User: The target is the PTS sugar transporter subunit IIA from Clostridium.

Target sequence: MYKILMVSHSALCTGVLEGAKMILGDVRGVECISLTEEGVEKFSDELNKKLLEIKDDKDGILVLADLFGGSPFNRALMESINDPRIKIITGVNLPMLIEAVMNIDSNLEEVYDNILNAGIEGIKTNKITKCDIEDE

Starting minibinder: MSRREREIARLKRRFKALFRRIIQKQIMKLSREGGLTEEERRALEDLKRQALEVLRQLGDLGADRFVDFFTPFVNA

Folding the sequences together gives this model.
Amino acid sequence: MYKILMVSHSALCTGVLEGAKMILGDVRGVECISLTEEGVEKFSDELNKKLLEIKDDKDGILVLADLFGGSPFNRALMESINDPRIKIITGVNLPMLIEAVMNIDSNLEEVYDNILNAGIEGIKTNKITKCDIEDE
Amino acid sequence: MSRREREIARLKRRFKALFRRIIQKQIMKLSREGGLTEEERRALEDLKRQALEVLRQLGDLGADRFVDFFTPFVNA
Repeated sequence: MYKILMVSHSALCTGVLEGAKMILGDVRGVECISLTEEGVEKFSDELNKKLLEIKDDKDGILVLADLFGGSPFNRALMESINDPRIKIITGVNLPMLIEAVMNIDSNLEEVYDNILNAGIEGIKTNKITKCDIEDE
Repeated sequence: MSRREREIARLKRRFKALFRRIIQKQIMKLSREGGLTEEERRALEDLKRQALEVLRQLGDLGADRFVDFFTPFVNA
């Protein structure tokens, strides 16, 4: 089973996890690491410590980040340079996390695009296009 | 792939299909102030019962990590 780490500015990842618990009842196999006012170096130390604690490297490590180019993402990207277990997806949301949990026993390389797509497909709008208006 | 491994794979797919349906019912439960109707509640409990039976069969085949991971989700 691959591991799931959510990384974010502030409590965003904790909020996503709590939302998932409302839907799933209980959520296991997901850990959060928040960048707080304690700074980027403390965040990086916590991230590195967590990665070192993961002993089973066969199944992979899925890092779900809040913001592409943010410090949580950049520090996870730096770790991934020398840790081939790591796959990173940004823009984490509830549909993305739920899909990640559903596929926990799969080969991460084979499913992380599906996890990304679940996040994308979870983004909808009520906006009416110009074409739809003309067809009415 | 052995017969046992093929059976484990089939049971995992069945479990995941049931679990997606359980998630859909949980979302429906949360979308209403009064929760599920009696009929919907019975359907959810039946899905959970079926999912737990699939987990029991997976346990009999030695898929212990999968069973240990998913059992708490079904019981929640």

Advisor: All structures and outcomes here come from computer predictions, with nothing measured in a lab.

User: The first design combines p.Ile27Asp, p.Arg65Glu and p.Phe66Tyr. Originally, binder Ile27 rests against target Ile23, Arg65 grazes target Met1 and Asp59, and Phe66 lies against target Asp105. What happens?

Advisor: It ranks far worse, with no reliable placement on the target. Putting a charge against hydrophobic target Ile23 may be costly, but the three effects cannot be separated.

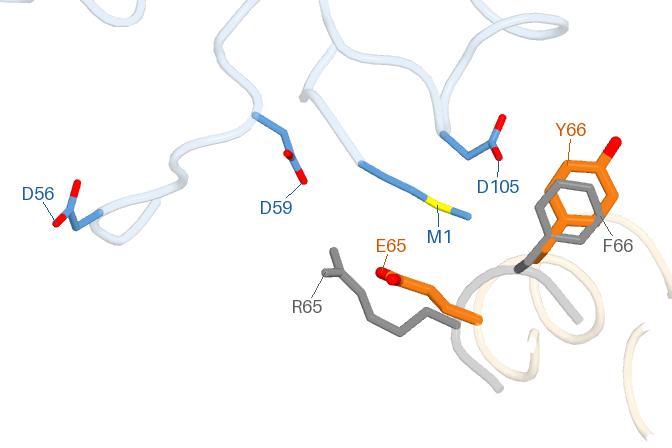
Substitutions p.Phe66Tyr and p.Arg65Glu near target Met1, Asp59 and Asp105, with old side chains gray, new ones orange and target residues blue. In every panel, a dashed line is a polar contact in that particular model; the description keeps to bonds found in a majority of the models.

User: What about p.Phe73Pro alone? The phenylalanine touches target Leu24, Asp26, Val27, Arg28 and Val101.

Advisor: That is a large predicted loss, and the binding arrangement becomes uncertain. Proline lacks a backbone NH and probably disrupts the binder's third helix.

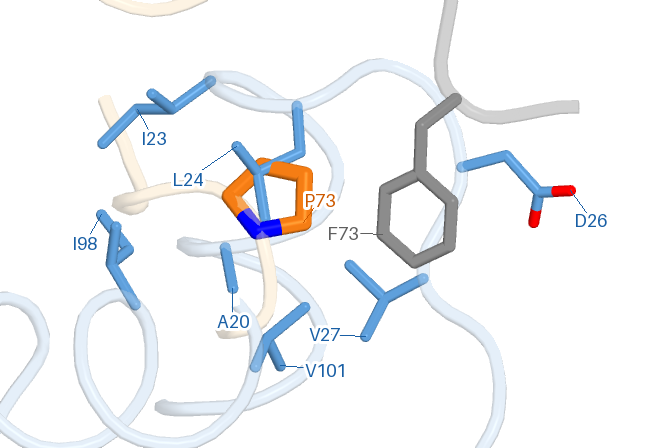
Substitution p.Phe73Pro, overlaid on the earlier pose, near target Leu24, Val27 and Val101.

User: And p.Phe73Leu, replacing the same ring?

Advisor: This ranks better and becomes the template, the basis for further substitutions. Leu73 touches only target Gly25 and Val27. Binder Ile23 gains target Met102, while binder Phe69 and Pro72 lose target Arg28, and binder Ala76 loses target Gly25. A smaller, helix-friendly hydrophobic residue may fit more comfortably, despite touching less.

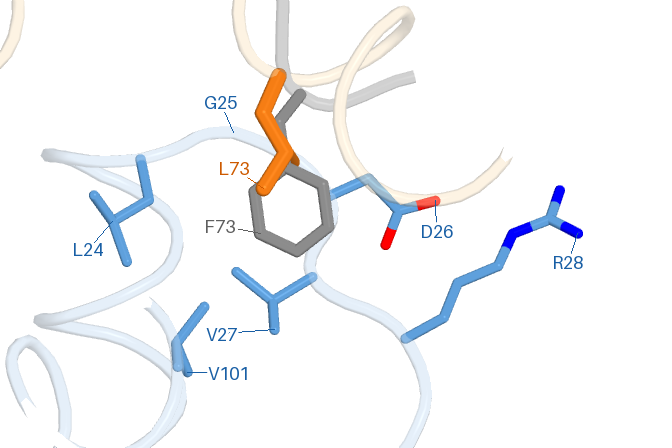
Substitution p.Phe73Leu beside target Gly25, Val27 and Arg28.

User: Next come p.Glu5Arg and p.Leu73Phe. Glu5 has no lasting target contact, and Leu73 meets target Gly25 and Val27.

Advisor: The predicted effect is negative. Arg5 finds no partner, while Phe73 recovers its old contacts and binder Ile23 loses target Met102. The ring is the likely cause, since the opposite exchange helps on its own.

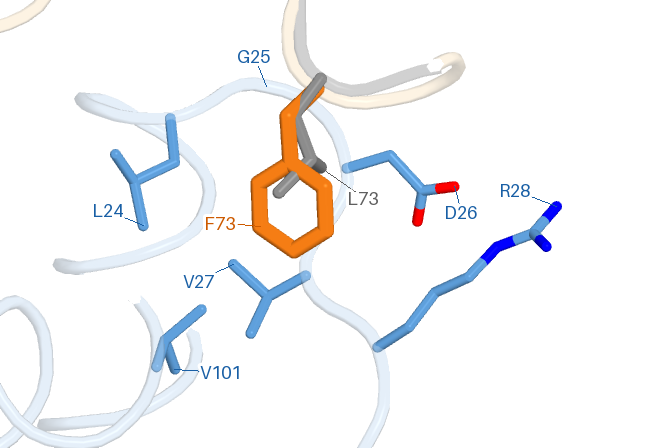
Substitution p.Leu73Phe beside target Leu24, Val27 and Arg28.

User: How do p.Lys16Glu, p.Arg65His and p.Phe69Trp fare? Lys16 forms a salt bridge with target Asp105 and a hydrogen bond with target Ser106. Arg65 touches target Met1, and Phe69 touches target Met1, Val101 and Ile104.

Advisor: Together they are predicted to be very harmful, leaving no convincing complex. Glu16 could repel target Asp105, and tryptophan could crowd its site, though neither is tested alone.

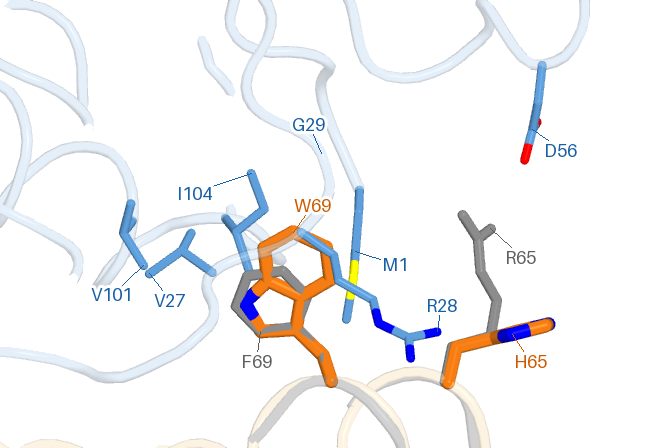
Substitutions p.Phe69Trp and p.Arg65His, overlaid on the earlier pose, near target Met1, Val101 and Ile104.

User: Consider p.Ser2Asn, p.Arg65Glu and p.Phe69Tyr. Ser2 has no regular partner, Arg65 meets target Met1, and Phe69 sits against target Met1, Val101 and Ile104.

Advisor: A predicted gain makes this the new template. Asn2 stays free, and Glu65 still touches target Met1. Tyr69 keeps the ring's contacts, reaches target Arg28 and hydrogen-bonds to its backbone, although binder Ile23 loses target Met102 and binder Leu73 loses target Val27. The added bond is a plausible explanation, but the credit belongs to the set.

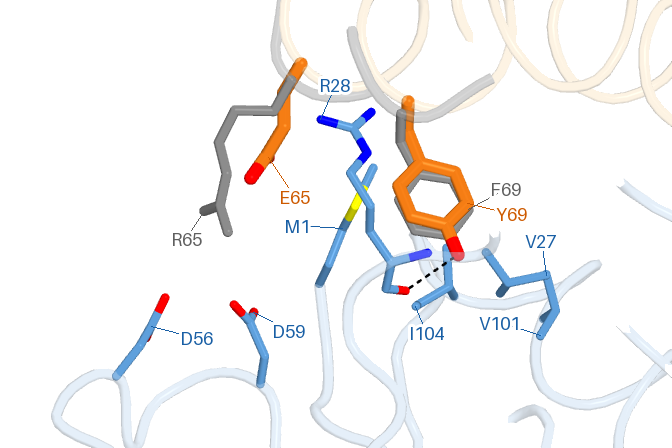
Substitutions p.Phe69Tyr and p.Arg65Glu near target Met1, Arg28, Val101 and Ile104.

User: What follows from p.Glu65Asp, p.Phe70Leu and p.Leu73Phe? The outgoing residues touch target Met1, Ile104 and Gly25, respectively.

Advisor: The design ranks much worse and has no dependable pose. Phe73 is already known to rank below leucine, and shrinking binder positions 65 and 70 may weaken the third helix's hold further.

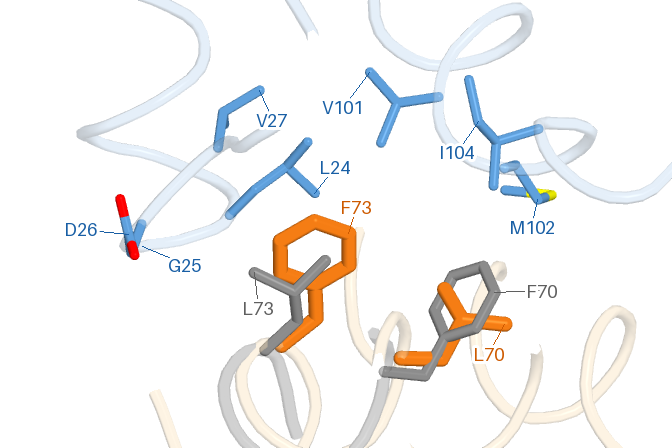
Substitutions p.Leu73Phe and p.Phe70Leu near target Gly25, Val27 and Ile104.

User: Now take p.Lys16Gln, p.Phe19Trp and p.Arg20Asn on the first helix. All three existing residues touch target Met102. Lys16 also engages target Asp105 and Ser106, Phe19 meets target Leu24, and Arg20 pairs with target Glu99.

Advisor: They are predicted to diminish binding sharply. The binder shifts to another pose, where Gln16 hydrogen-bonds to the backbone of target Met102, Trp19 hydrogen-bonds to target Glu99, and both touch Met102. Asn20 only brushes the target. These new bonds probably cannot make up for two lost salt bridges.

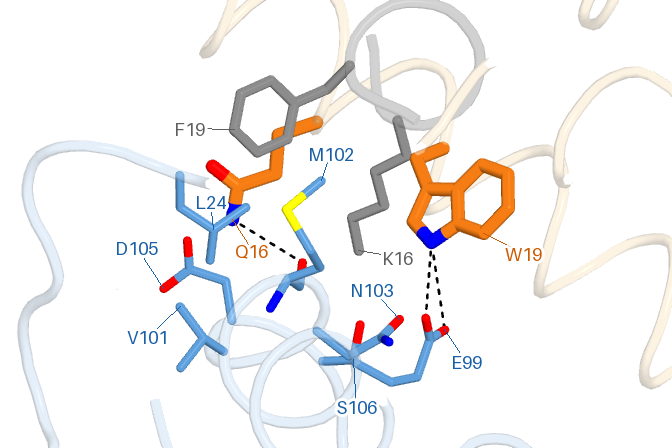
Substitutions p.Lys16Gln and p.Phe19Trp near target Glu99, Met102 and Asp105.

User: Does p.Glu39Ala matter? That second-helix glutamate has no consistent contact with the target.

Advisor: It is predicted to be harmless, ranking about level, and the template stays. Ala39 is also clear of the target, which likely explains the tolerance, though binder Leu73 loses touch with target Gly25.

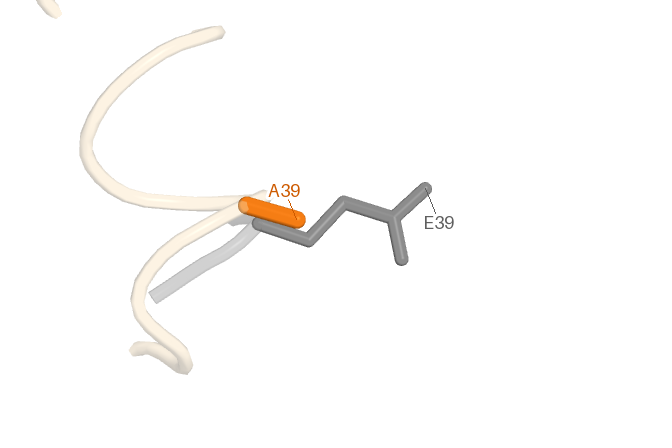
Substitution p.Glu39Ala, with no target residue close enough to draw.

User: What about p.Glu65Val with p.Phe66His? Glu65 leans on target Met1, and Phe66 on target Asp105.

Advisor: The pair brings a steep predicted loss, with no trustworthy docking. Valine favors helices less, and histidine offers a smaller, more polar ring, so either could contribute.

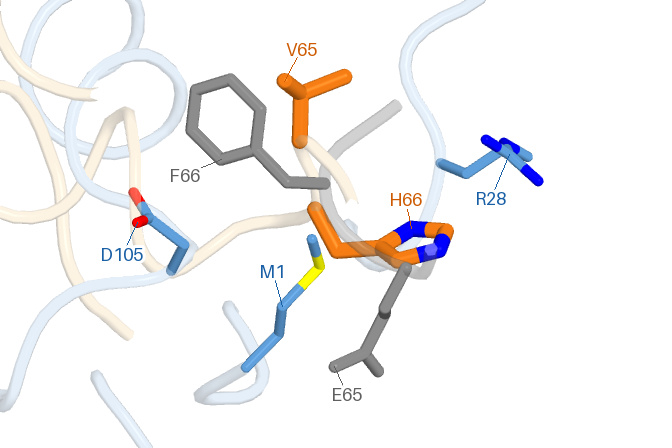
Substitutions p.Phe66His and p.Glu65Val, overlaid on the earlier pose, near target Met1 and Asp105.

User: Another design has p.Lys12Leu, p.Phe19Met and p.Glu65Ser. Lys12 makes a salt bridge with target Asp105, Phe19 covers target Leu24 and Met102, and Glu65 touches target Met1.

Advisor: It ranks far worse, and the binder's position is unresolved. Removing both a charge pair and a rigid hydrophobic ring may loosen the first helix, but no single substitution can be blamed.

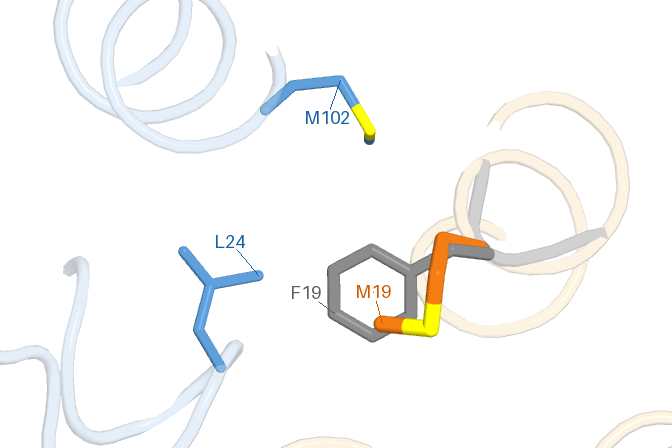
Substitution p.Phe19Met, overlaid on the earlier pose, near target Leu24 and Met102.

User: And p.Phe70Tyr, which adds a hydroxyl to the ring lying against target Ile104?

Advisor: The predicted effect is negative. Tyr70 hydrogen-bonds to the backbone of target Val101 and Met102 but gives up Ile104. Binder Ile23 gains target Met102, while binder Leu73 loses target Gly25. The hydrophobic contact seems to be worth more here than the new bonds.

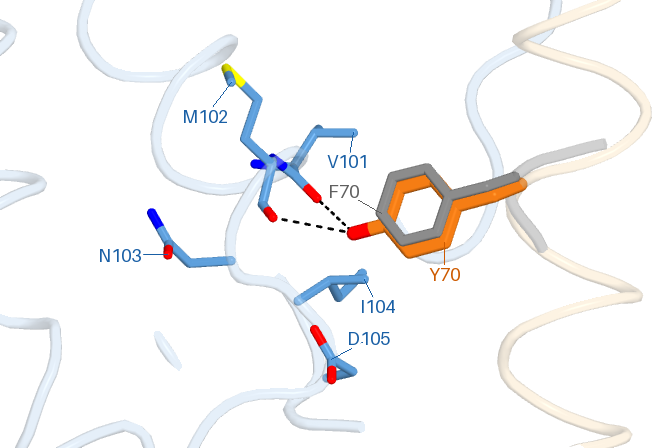
Substitution p.Phe70Tyr beside target Val101, Met102 and Ile104.

User: How about p.Ile23Lys, p.Phe70Leu and p.Leu73Ala? Those binder positions currently meet target Leu24, Ile104 and Gly25, in that order.

Advisor: This combination is predicted to be very harmful, and no credible pose emerges. It charges one hydrophobic contact and trims two others, probably leaving too little nonpolar surface against the target.

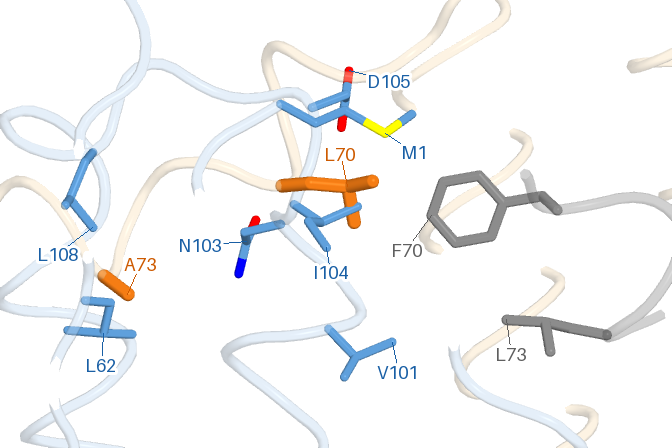
Substitutions p.Phe70Leu and p.Leu73Ala, overlaid on the earlier pose, near target Val101 and Ile104.

User: Next are p.Gln26Arg and p.Asp60Glu. Gln26 just skims target Ile23, and Asp60 has no stable target contact.

Advisor: They are predicted to boost binding, and both enter the template. Arg26 hydrogen-bonds to the backbone of target Ile23 and Leu24, while Glu60 remains unengaged. Arginine's long, positive side chain suits exposed carbonyls at a helix end, making it the likelier contributor, though it is not isolated here.

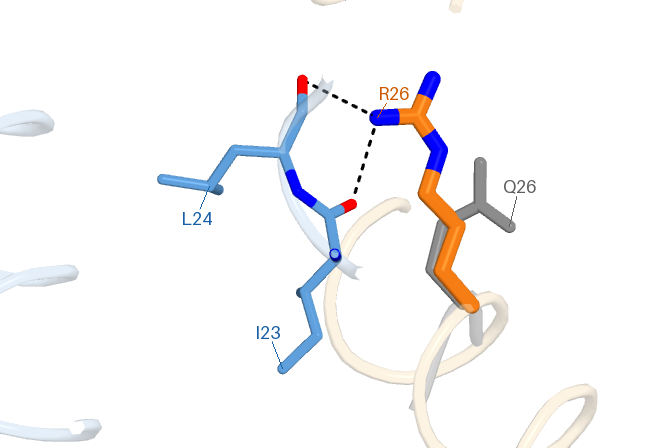
Substitution p.Gln26Arg beside target Ile23 and Leu24.

User: What do p.Lys12Glu, p.Leu30Lys and p.Glu65Ala do? Lys12 pairs with target Asp105, Leu30 rests on target Met22, and Glu65 on target Met1.

Advisor: They give a large predicted loss. Glu12 puts a negative charge near target Asp105, Lys30 still touches target Met22, and Ala65 hardly reaches target Met1. Binder Phe70 picks up target Met102. Repulsion replacing a salt bridge is the clearest suspect among the three.

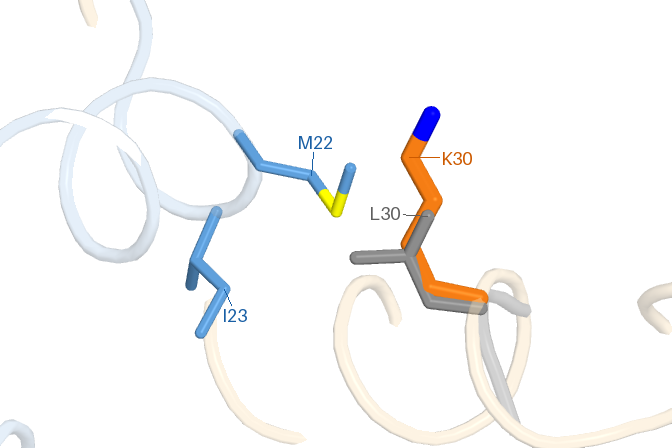
Substitution p.Leu30Lys beside target Met22 and Ile23.

User: And p.Arg26Glu, replacing the arginine bonded to the backbone of target Ile23 and Leu24?

Advisor: On its own, it ranks far worse. Glu26 merely grazes target Ile23, and binder Leu73 loses target Gly25. Glutamate cannot donate hydrogen bonds to carbonyls and may be repelled by them, which supports a real role for Arg26.

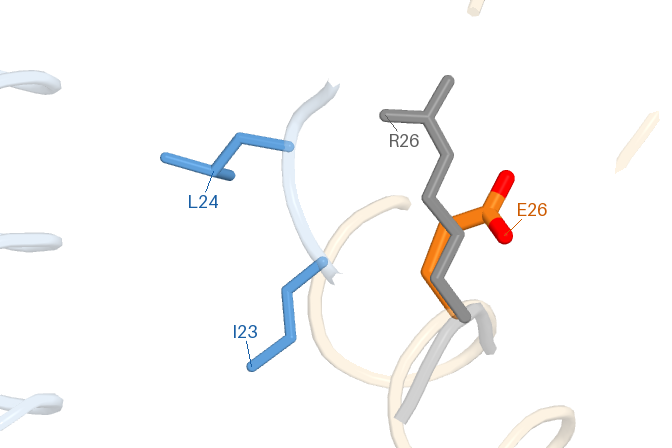
Substitution p.Arg26Glu beside target Ile23 and Leu24.

User: What about p.Met28Ala, p.Glu39Ala and p.Asp46Ser? None of these binder residues stays in contact with the target.

Advisor: The predicted effect is neutral, so the template is unchanged. The replacements also make no steady contacts, suggesting that these positions matter little to the interface.

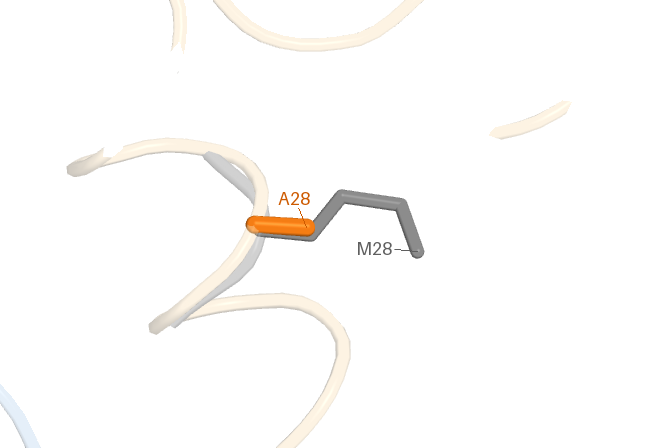
Substitution p.Met28Ala, with no target residue near enough to show.

User: Which design is best overall?

Advisor: The one carrying p.Ser2Asn, p.Gln26Arg, p.Asp60Glu, p.Arg65Glu, p.Phe69Tyr and p.Phe73Leu. It ranks far better than the start, and its interface is predicted with confidence.

Final sequence: MNRREREIARLKRRFKALFRRIIQKRIMKLSREGGLTEEERRALEDLKRQALEVLRQLGELGADEFVDYFTPLVNA

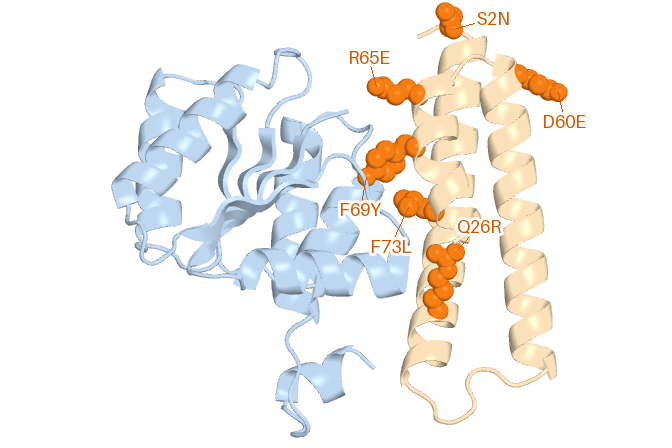
The final complex, with the target pale blue, the binder pale orange and side chains that differ from the start as orange spheres.

User: So what does this target want from a binder?

Advisor: The predictions favor two helices laying hydrophobic side chains against the target, with polar contacts around them. On the binder's first helix, Phe19, Ile23, Ile27 and Leu30 cover target Met22, Ile23, Leu24 and Met102. Positive residues flank them: Lys12 and Lys16 for target Asp105, Arg20 for target Glu99, and Arg26 for the backbone of target Ile23 and Leu24.

On the third helix, they favor binder Tyr69 against target Met1, Val101 and Ile104, with a hydrogen bond to the backbone of target Arg28. Binder Phe70 suits target Ile104, and the medium-sized Leu73 suits target Gly25 and Val27. The best design also has Glu65 on target Met1 and Phe66 on target Asp105.

Single substitutions argue against glutamate at binder position 26, tyrosine at 70, and proline or phenylalanine at 73. Combined substitutions suggest, less firmly, avoiding negative charges near target Asp105, lost salt bridges, and charged or shrunken residues at the hydrophobic contacts. Binder positions 28, 39 and 46 appear tolerant of the smaller residues tried.